Nanobody designs against a SUA5 protein

An arginine stands out at this site, in a loop just past the end of a helix, with a second arginine beside it and leucines and an aspartate nearby. It belongs to the target, a putative translation factor (SUA5) from Betaproteobacteria, shown here as what may be a single domain. The binder is a nanobody (VHH) of 116 residues. All structures and binding effects below are model predictions, and experiments might show something different.

Target sequence: MSGSLAAHYAPTTPLRLVAPAQLADVVDALQQAGRRCAVVCRSPLPQAVSPHALRKLPDDPRGYARALYRALRELDHSAADLIVVEDVPVTPSWAAVTDRLRRSAAGAQATGLRDG

Starting binder sequence: EVKLVESGGGLVQPGGSLRLSCAASGSSSRMFFMGWYRQTPGKQRDLVADITIKGRTRYGDSVKGRFTISRDNTKNTVYLQMNSLKPEDTAVYYCYGITLDLSRYWGQGTQVTVSS

Residues are numbered sequentially along each chain, with no antibody numbering scheme, and the arginine in question is target R35. Each design makes one replacement in the parent, meaning the best binder so far, and is compared with it. The first parent is the starting binder, which cannot be placed on the target with confidence.

Design 1. F33->N exchanges an aromatic ring in the binder's CDR1 for a small polar amide. With the parent unplaced, F33 has no known partners. Carrying this replacement, the binder is predicted to differ little in strength from the parent. Its position on the target stays uncertain, and the parent is kept.

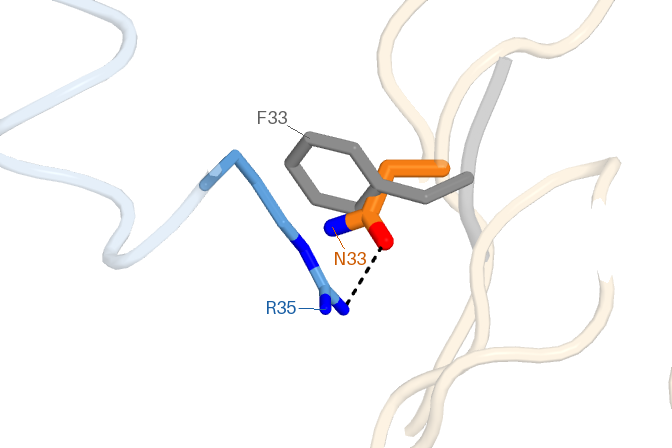
F33->N near target R35, with the old side chain in gray, the new one in orange and target residues in blue. The close-ups each come from a single predicted structure, whose polar contacts are dashed; the discussion ignores those that don't recur across predictions.

Design 2. T52->S removes a methyl group in CDR2 and keeps the hydroxyl. What T52 touches is unknown. Put simply, the replacement is predicted to leave the binder sticking about as before. No reliable arrangement emerges to show how either hydroxyl is used, and T52 stays.

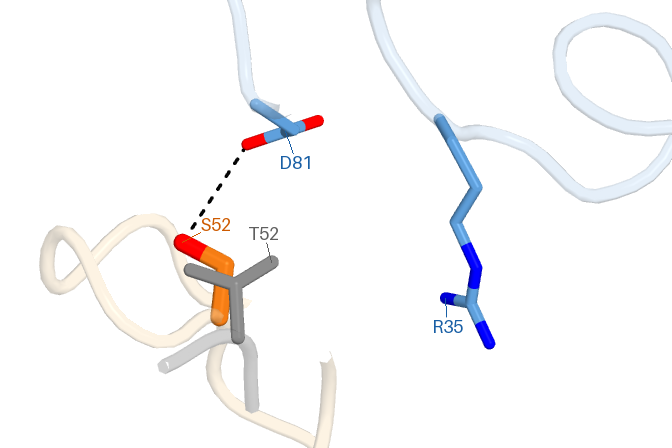
T52->S, shown with target R35 and D81.

Design 3. D50->W puts a large aromatic side chain in place of a short acid in CDR2, again with no established contacts. After this replacement, the binder is predicted to bind more loosely. It remains unplaced, so lost charge and added bulk are both possible causes. The parent is kept.

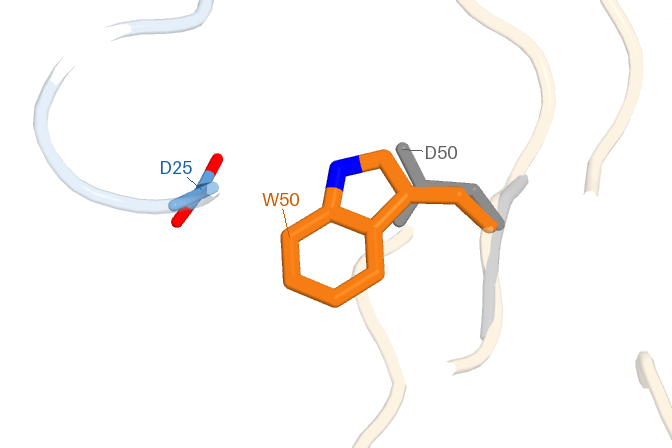
D50->W with target D25, the old binder laid onto the new pose.

Design 4. D101->E lengthens an acidic side chain in CDR3 by one carbon. The partners of D101 are undetermined. The predicted outcome for binding is essentially no change. The longer acid does not settle the binder on the target, and it is not carried forward.

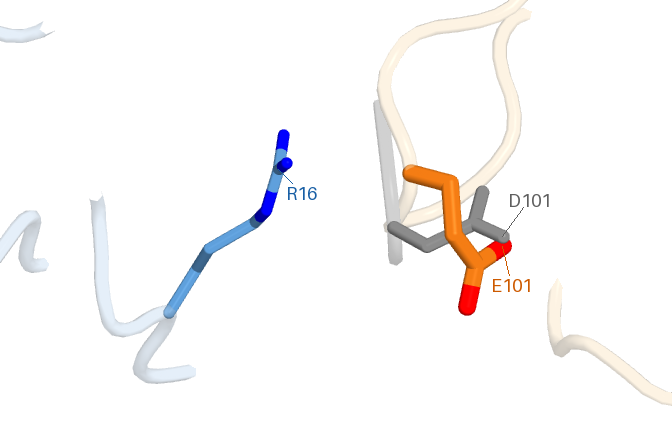
D101->E, shown with target R16.

Design 5. D50->E makes the same extension in CDR2, where the aspartate's surroundings are equally unclear. This yields a binder expected to grip the target less firmly than the parent. No dependable structure explains why, but since the charge is preserved, side-chain length may matter at this position. D50 stays.

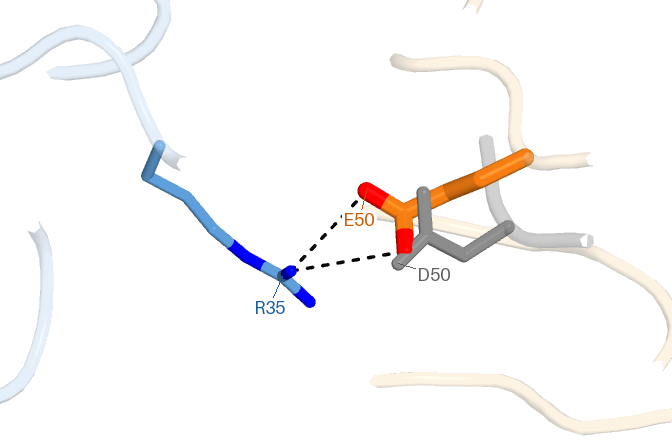
D50->E, shown with target R35.

Design 6. F32->H swaps a CDR1 phenyl ring, whose contacts are unresolved, for a smaller and more polar imidazole. Carrying H32, the binder is computed to be weaker than the parent. It still has no settled position. Added polarity may be unwelcome here, though no contacts support that reading, and the replacement is dropped.

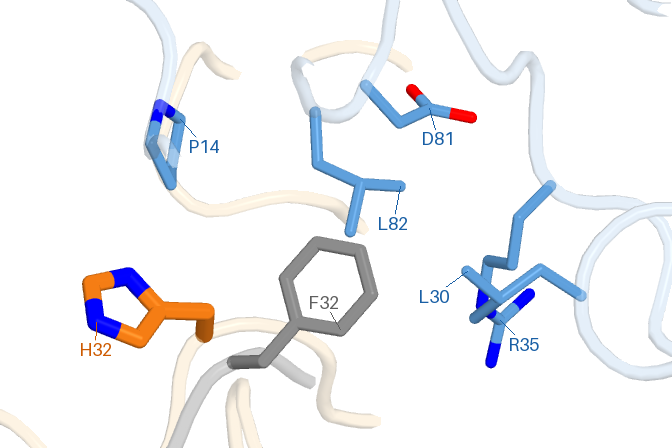
F32->H among target P14, L30, R35, D81 and L82.

Design 7. T52->P removes the hydroxyl and constrains the CDR2 backbone at a residue with no assigned partners. Put simply, proline is predicted to make the binder stick less tightly. The complex remains uncertain. Serine was tolerated, so the cost may come from losing the hydroxyl or distorting the loop. The parent is kept.

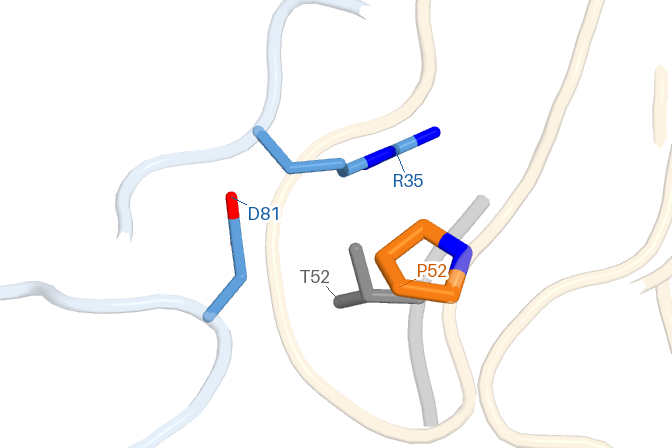
T52->P, shown with target R35 and D81.

Design 8. I53->R trades a branched hydrocarbon in CDR2 for a long, positively charged side chain. Nothing firm is known about what I53 meets. After the replacement, the binder is expected to bind more loosely. There is no trustworthy placement to account for this, and I53 stays.

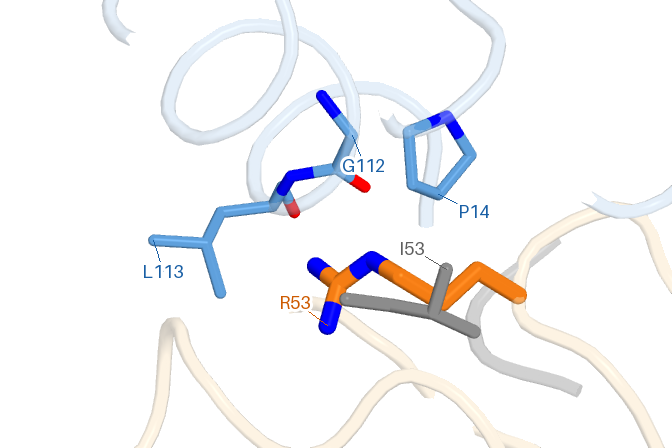
I53->R near target P14, G112 and L113.

Design 9. D50->N keeps roughly the shape of the CDR2 aspartate and removes its charge, still in a parent without defined contacts. The predicted outcome is a decline in binding, and the binder remains unplaced. Taken with the tryptophan and glutamate results, this suggests that position 50 needs both a negative charge and a short reach. D50 is retained.

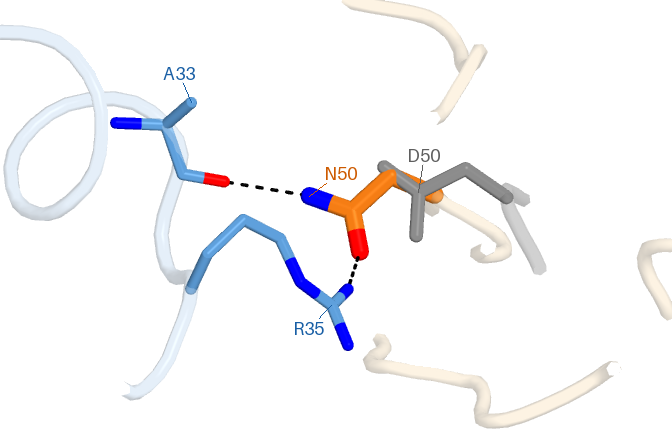
D50->N, shown with target A33 and R35.

Design 10. F33->W enlarges the CDR1 ring to an indole, at a position whose partners are so far unknown. This yields a binder predicted to grip the target far more firmly than the parent. The complex now takes a confident shape, with W33 lying against target L30, A33 and R35. An indole offers a broad face to both hydrocarbon and the flat end of an arginine, and it plausibly supplies an anchor that phenylalanine and asparagine could not. This design becomes the parent.

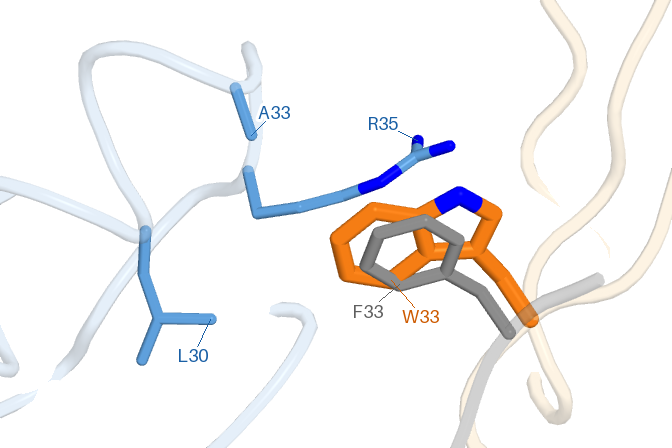
F33->W beside target L30, A33 and R35.

Design 11. R56->S shortens a CDR2 arginine and removes its charge. In the parent, R56 forms a salt bridge with target D81, hydrogen bonds to the backbone of target G34 and rests against target R36, although it also lies near the positive charges of target R35 and R36. Carrying S56, the binder is predicted to be weaker than the parent. The serine hydrogen bonds to target D81, and binder R58 gains contact with target R35. The salt bridge and the long reach are apparently worth more than relief from charge repulsion, so R56 stays.

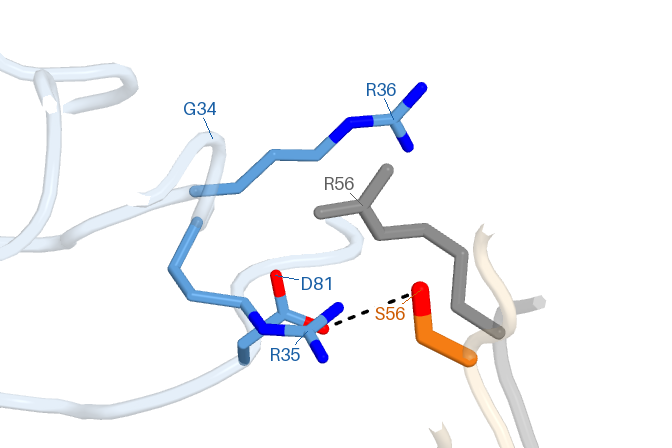
R56->S among target G34, R35, R36 and D81.

Design 12. T52->S is now made in the parent containing W33, where the CDR2 threonine sits against target R35. Put simply, the replacement is predicted to make this binder stick less tightly. S52 only grazes target D81, and binder W33 loses contact with target A33. Binder R56 settles against target D81 and away from the charge of target R35. In this arrangement the methyl group seems to provide packing that serine does not make up for. The parent is kept.

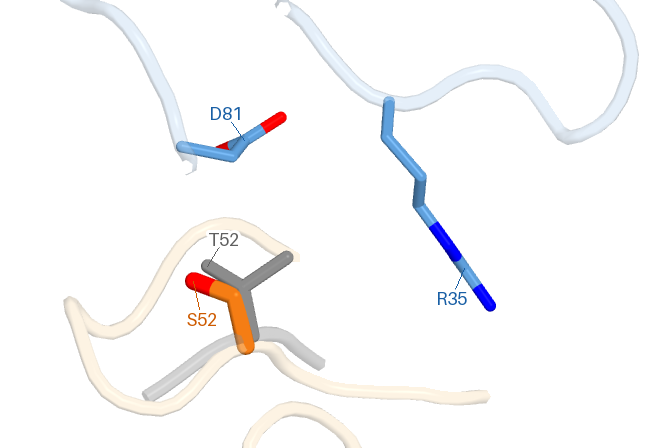
T52->S in the W33 binder, with target R35 and D81.

Design 13. L100->M substitutes a flexible, unbranched side chain in CDR3. L100 leans on target P14, and its backbone hydrogen bonds to target R16. After the replacement, the binder is expected to bind about as before. M100 keeps both interactions, while binder R56 adds contact with target D81. A backbone bond depends little on the side chain, and either hydrophobic residue seems able to cover the proline. L100 stays.

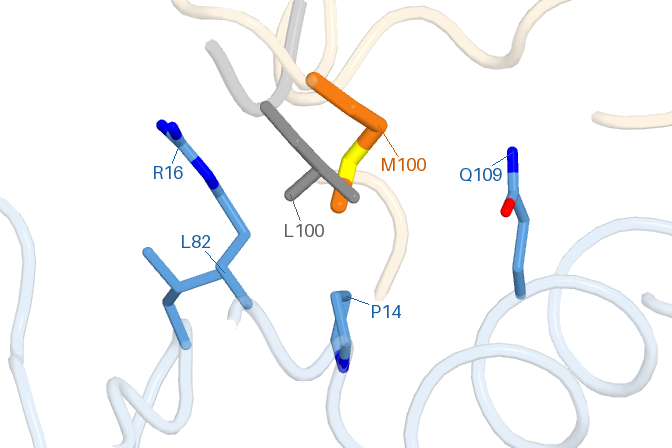
L100->M near target P14, R16, L82 and Q109.

Design 14. F32->V replaces the CDR1 ring that lies against target D81 and L82 with a compact, branched side chain. The predicted outcome for binding is an improvement. V32 touches target P14 instead, and its neighbours shift. Binder T52 meets target D81, and binder K54 leaves target P14 to hydrogen bond with target T12 and the backbone of target D76. Binder W33 loses contact with target A33. A small nonpolar residue may let CDR2 seat better, which would also fit the poorer result with the polar ring of histidine. This design becomes the parent.

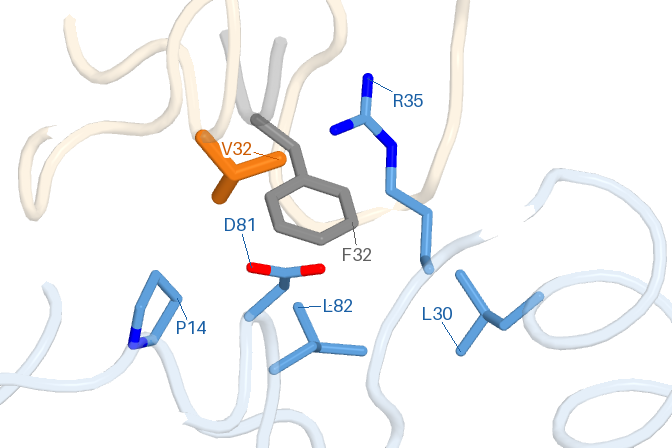
F32->V among target P14, L30, R35, D81 and L82.

Design 15. D50->N is made in the parent containing V32 and W33, where the CDR2 aspartate forms a salt bridge with target R35. This yields a binder expected to grip the target far less firmly than the parent, and it can no longer be placed with confidence. An amide can hydrogen bond but cannot balance an arginine's charge. The likely need is for an acid at just the right distance, consistent with the earlier declines for asparagine, glutamate and tryptophan. D50 stays.

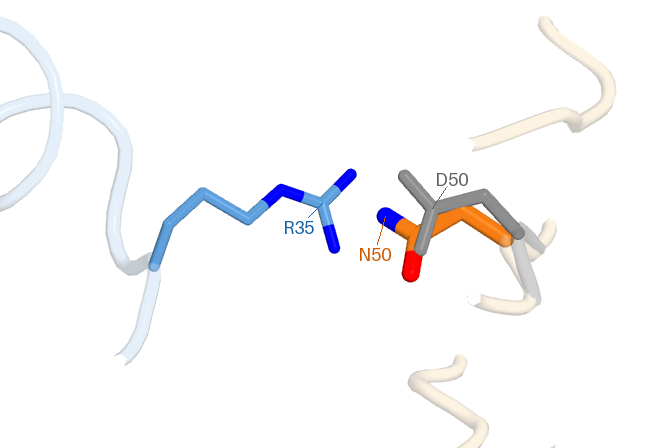
D50->N with target R35, the variant laid onto the earlier design's pose.

Design 16. R58->F puts an uncharged ring in place of a CDR2 arginine that hydrogen bonds to the backbone of target A33 and lies close to the like charge of target R35. Carrying F58, the binder is computed to be much weaker than the parent. The ring finds no lasting contact with the target, and binder K54 loses its hydrogen bond to target T12. Arginine can donate a hydrogen bond to a backbone carbonyl at the helix end, which phenylalanine cannot, and this seems to outweigh the repulsion. R58 stays.

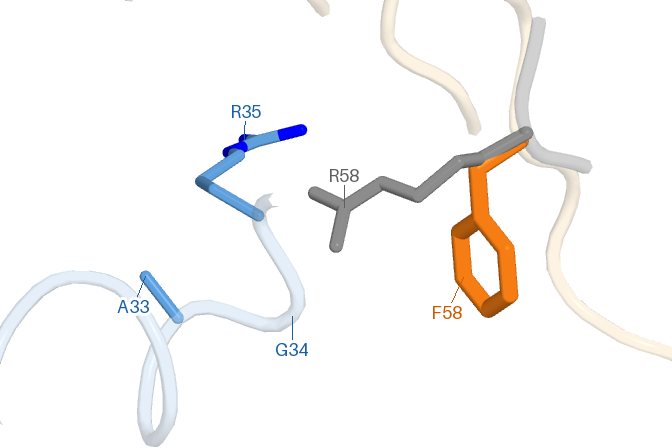
R58->F near target A33, G34 and R35.

Design 17. T52->S is made with both V32 and W33 present, and the CDR2 threonine now rests against target D81. Put simply, the replacement is predicted to make this binder stick more tightly. S52 keeps that contact and adds a hydrogen bond to target D81, while binder W33 gains target D81 and L82. Binder K54 loses its bond to target T12, and binder R56 moves away from the charge of target R35. The same replacement was neutral in the starting binder and unfavorable with W33 alone. V32 has probably repositioned the loop so that a less hindered hydroxyl can engage the carboxylate. This design becomes the parent.

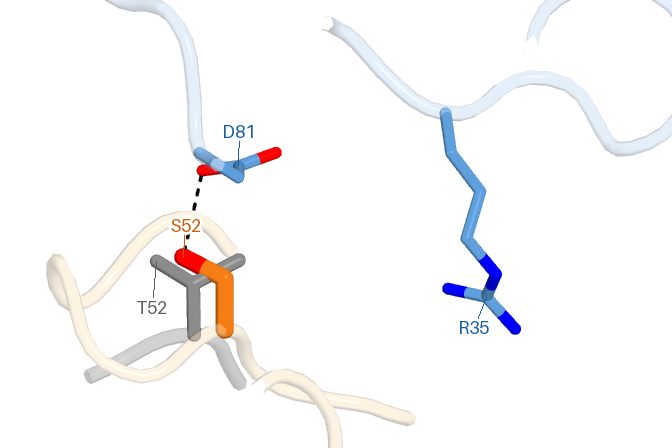
T52->S in the V32 and W33 binder, with target R35 and D81.

Design 18. W33->L keeps the CDR1 position hydrophobic but makes it smaller and nonaromatic. In the parent, the indole spans target L30, R35, D81 and L82. After the replacement, the binder is predicted to bind far more loosely, and its position becomes uncertain. Hydrophobicity alone appears insufficient. Of the residues tried here, only tryptophan gives a confident complex, probably because of its breadth. W33 stays.

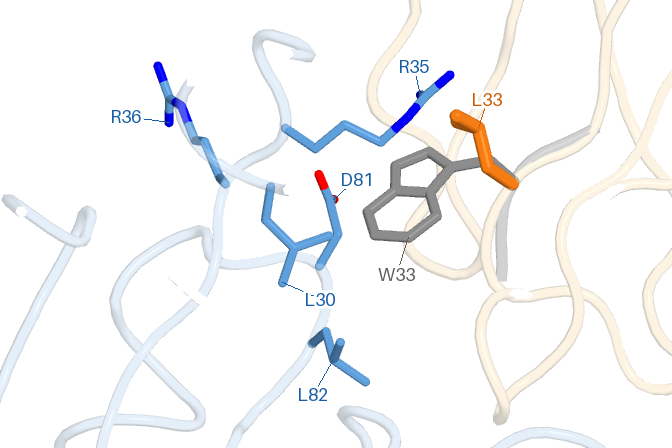
W33->L with target L30, R35, R36, D81 and L82, the variant laid onto the earlier design's pose.

Design 19. I98->Q introduces a polar amide in CDR3, where isoleucine only brushes target R35. The predicted outcome is essentially no change in binding. Q98 hydrogen bonds to target R35, binder K54 regains its bond to target T12, and binder L100 reaches target L82. These additions bring no clear benefit, perhaps because the new hydrogen bonds merely replace bonds to water. The parent is kept.

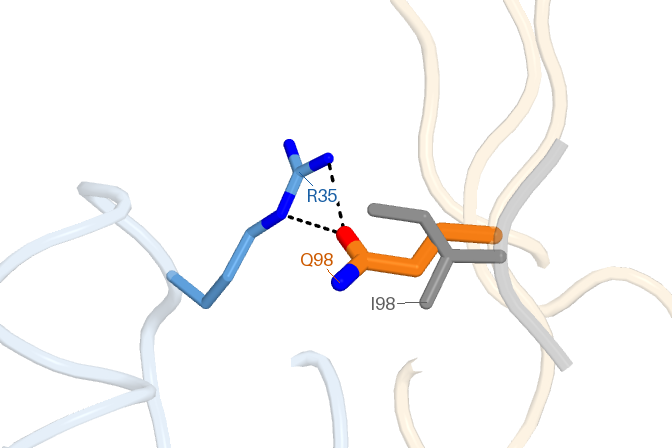
I98->Q, shown with target R35.

The best binder overall is design 17, which carries F33->W, F32->V and T52->S. It has a confidently modelled interface and is predicted to bind far better than the starting binder.

Final binder sequence: EVKLVESGGGLVQPGGSLRLSCAASGSSSRMVWMGWYRQTPGKQRDLVADISIKGRTRYGDSVKGRFTISRDNTKNTVYLQMNSLKPEDTAVYYCYGITLDLSRYWGQGTQVTVSS

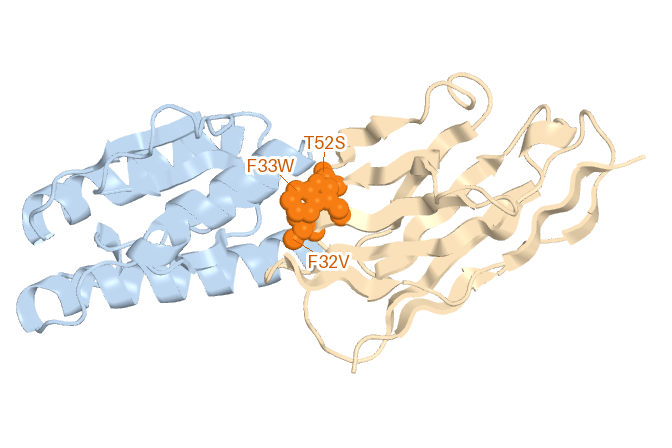
The whole final complex, with the target in pale blue, the binder in pale orange and the side chains that differ from the start as orange spheres.

The predictions favor a binder built around target R35 and D81. Binder position 33 needs a broad aromatic side chain, tryptophan, to cover these residues along with target L30 and L82. Position 50 needs aspartate for the salt bridge to target R35, which also hydrogen bonds to binder Y96. Target D81 is best met by arginine at position 56 and by serine at 52, though serine is favored only once valine occupies position 32. That valine joins binder I53 and L100 in a nonpolar cover over target P14. Position 58 favors arginine, which reaches the backbone of target A33.

Other modelled contacts extend the interface, with little or no evidence from replacements. Binder R30 lies against target P14, Q109, G112 and L113 and hydrogen bonds to the backbone of target A108 and Q109. Binder K54 hydrogen bonds to target T13 and pairs with target D76. In CDR3, the D101 backbone bonds to target R16, and L102 rests against target R16 and L30.

The predictions argue against shrinking W33, lengthening or neutralizing D50, and placing histidine at 32, proline at 52 or arginine at 53. They also discourage removing binder R56 or R58 merely because positive charges on the target lie nearby. Methionine at 100, glutamate at 101 and glutamine at 98 appear tolerated in the parents where they were tried, but offer no expected gain.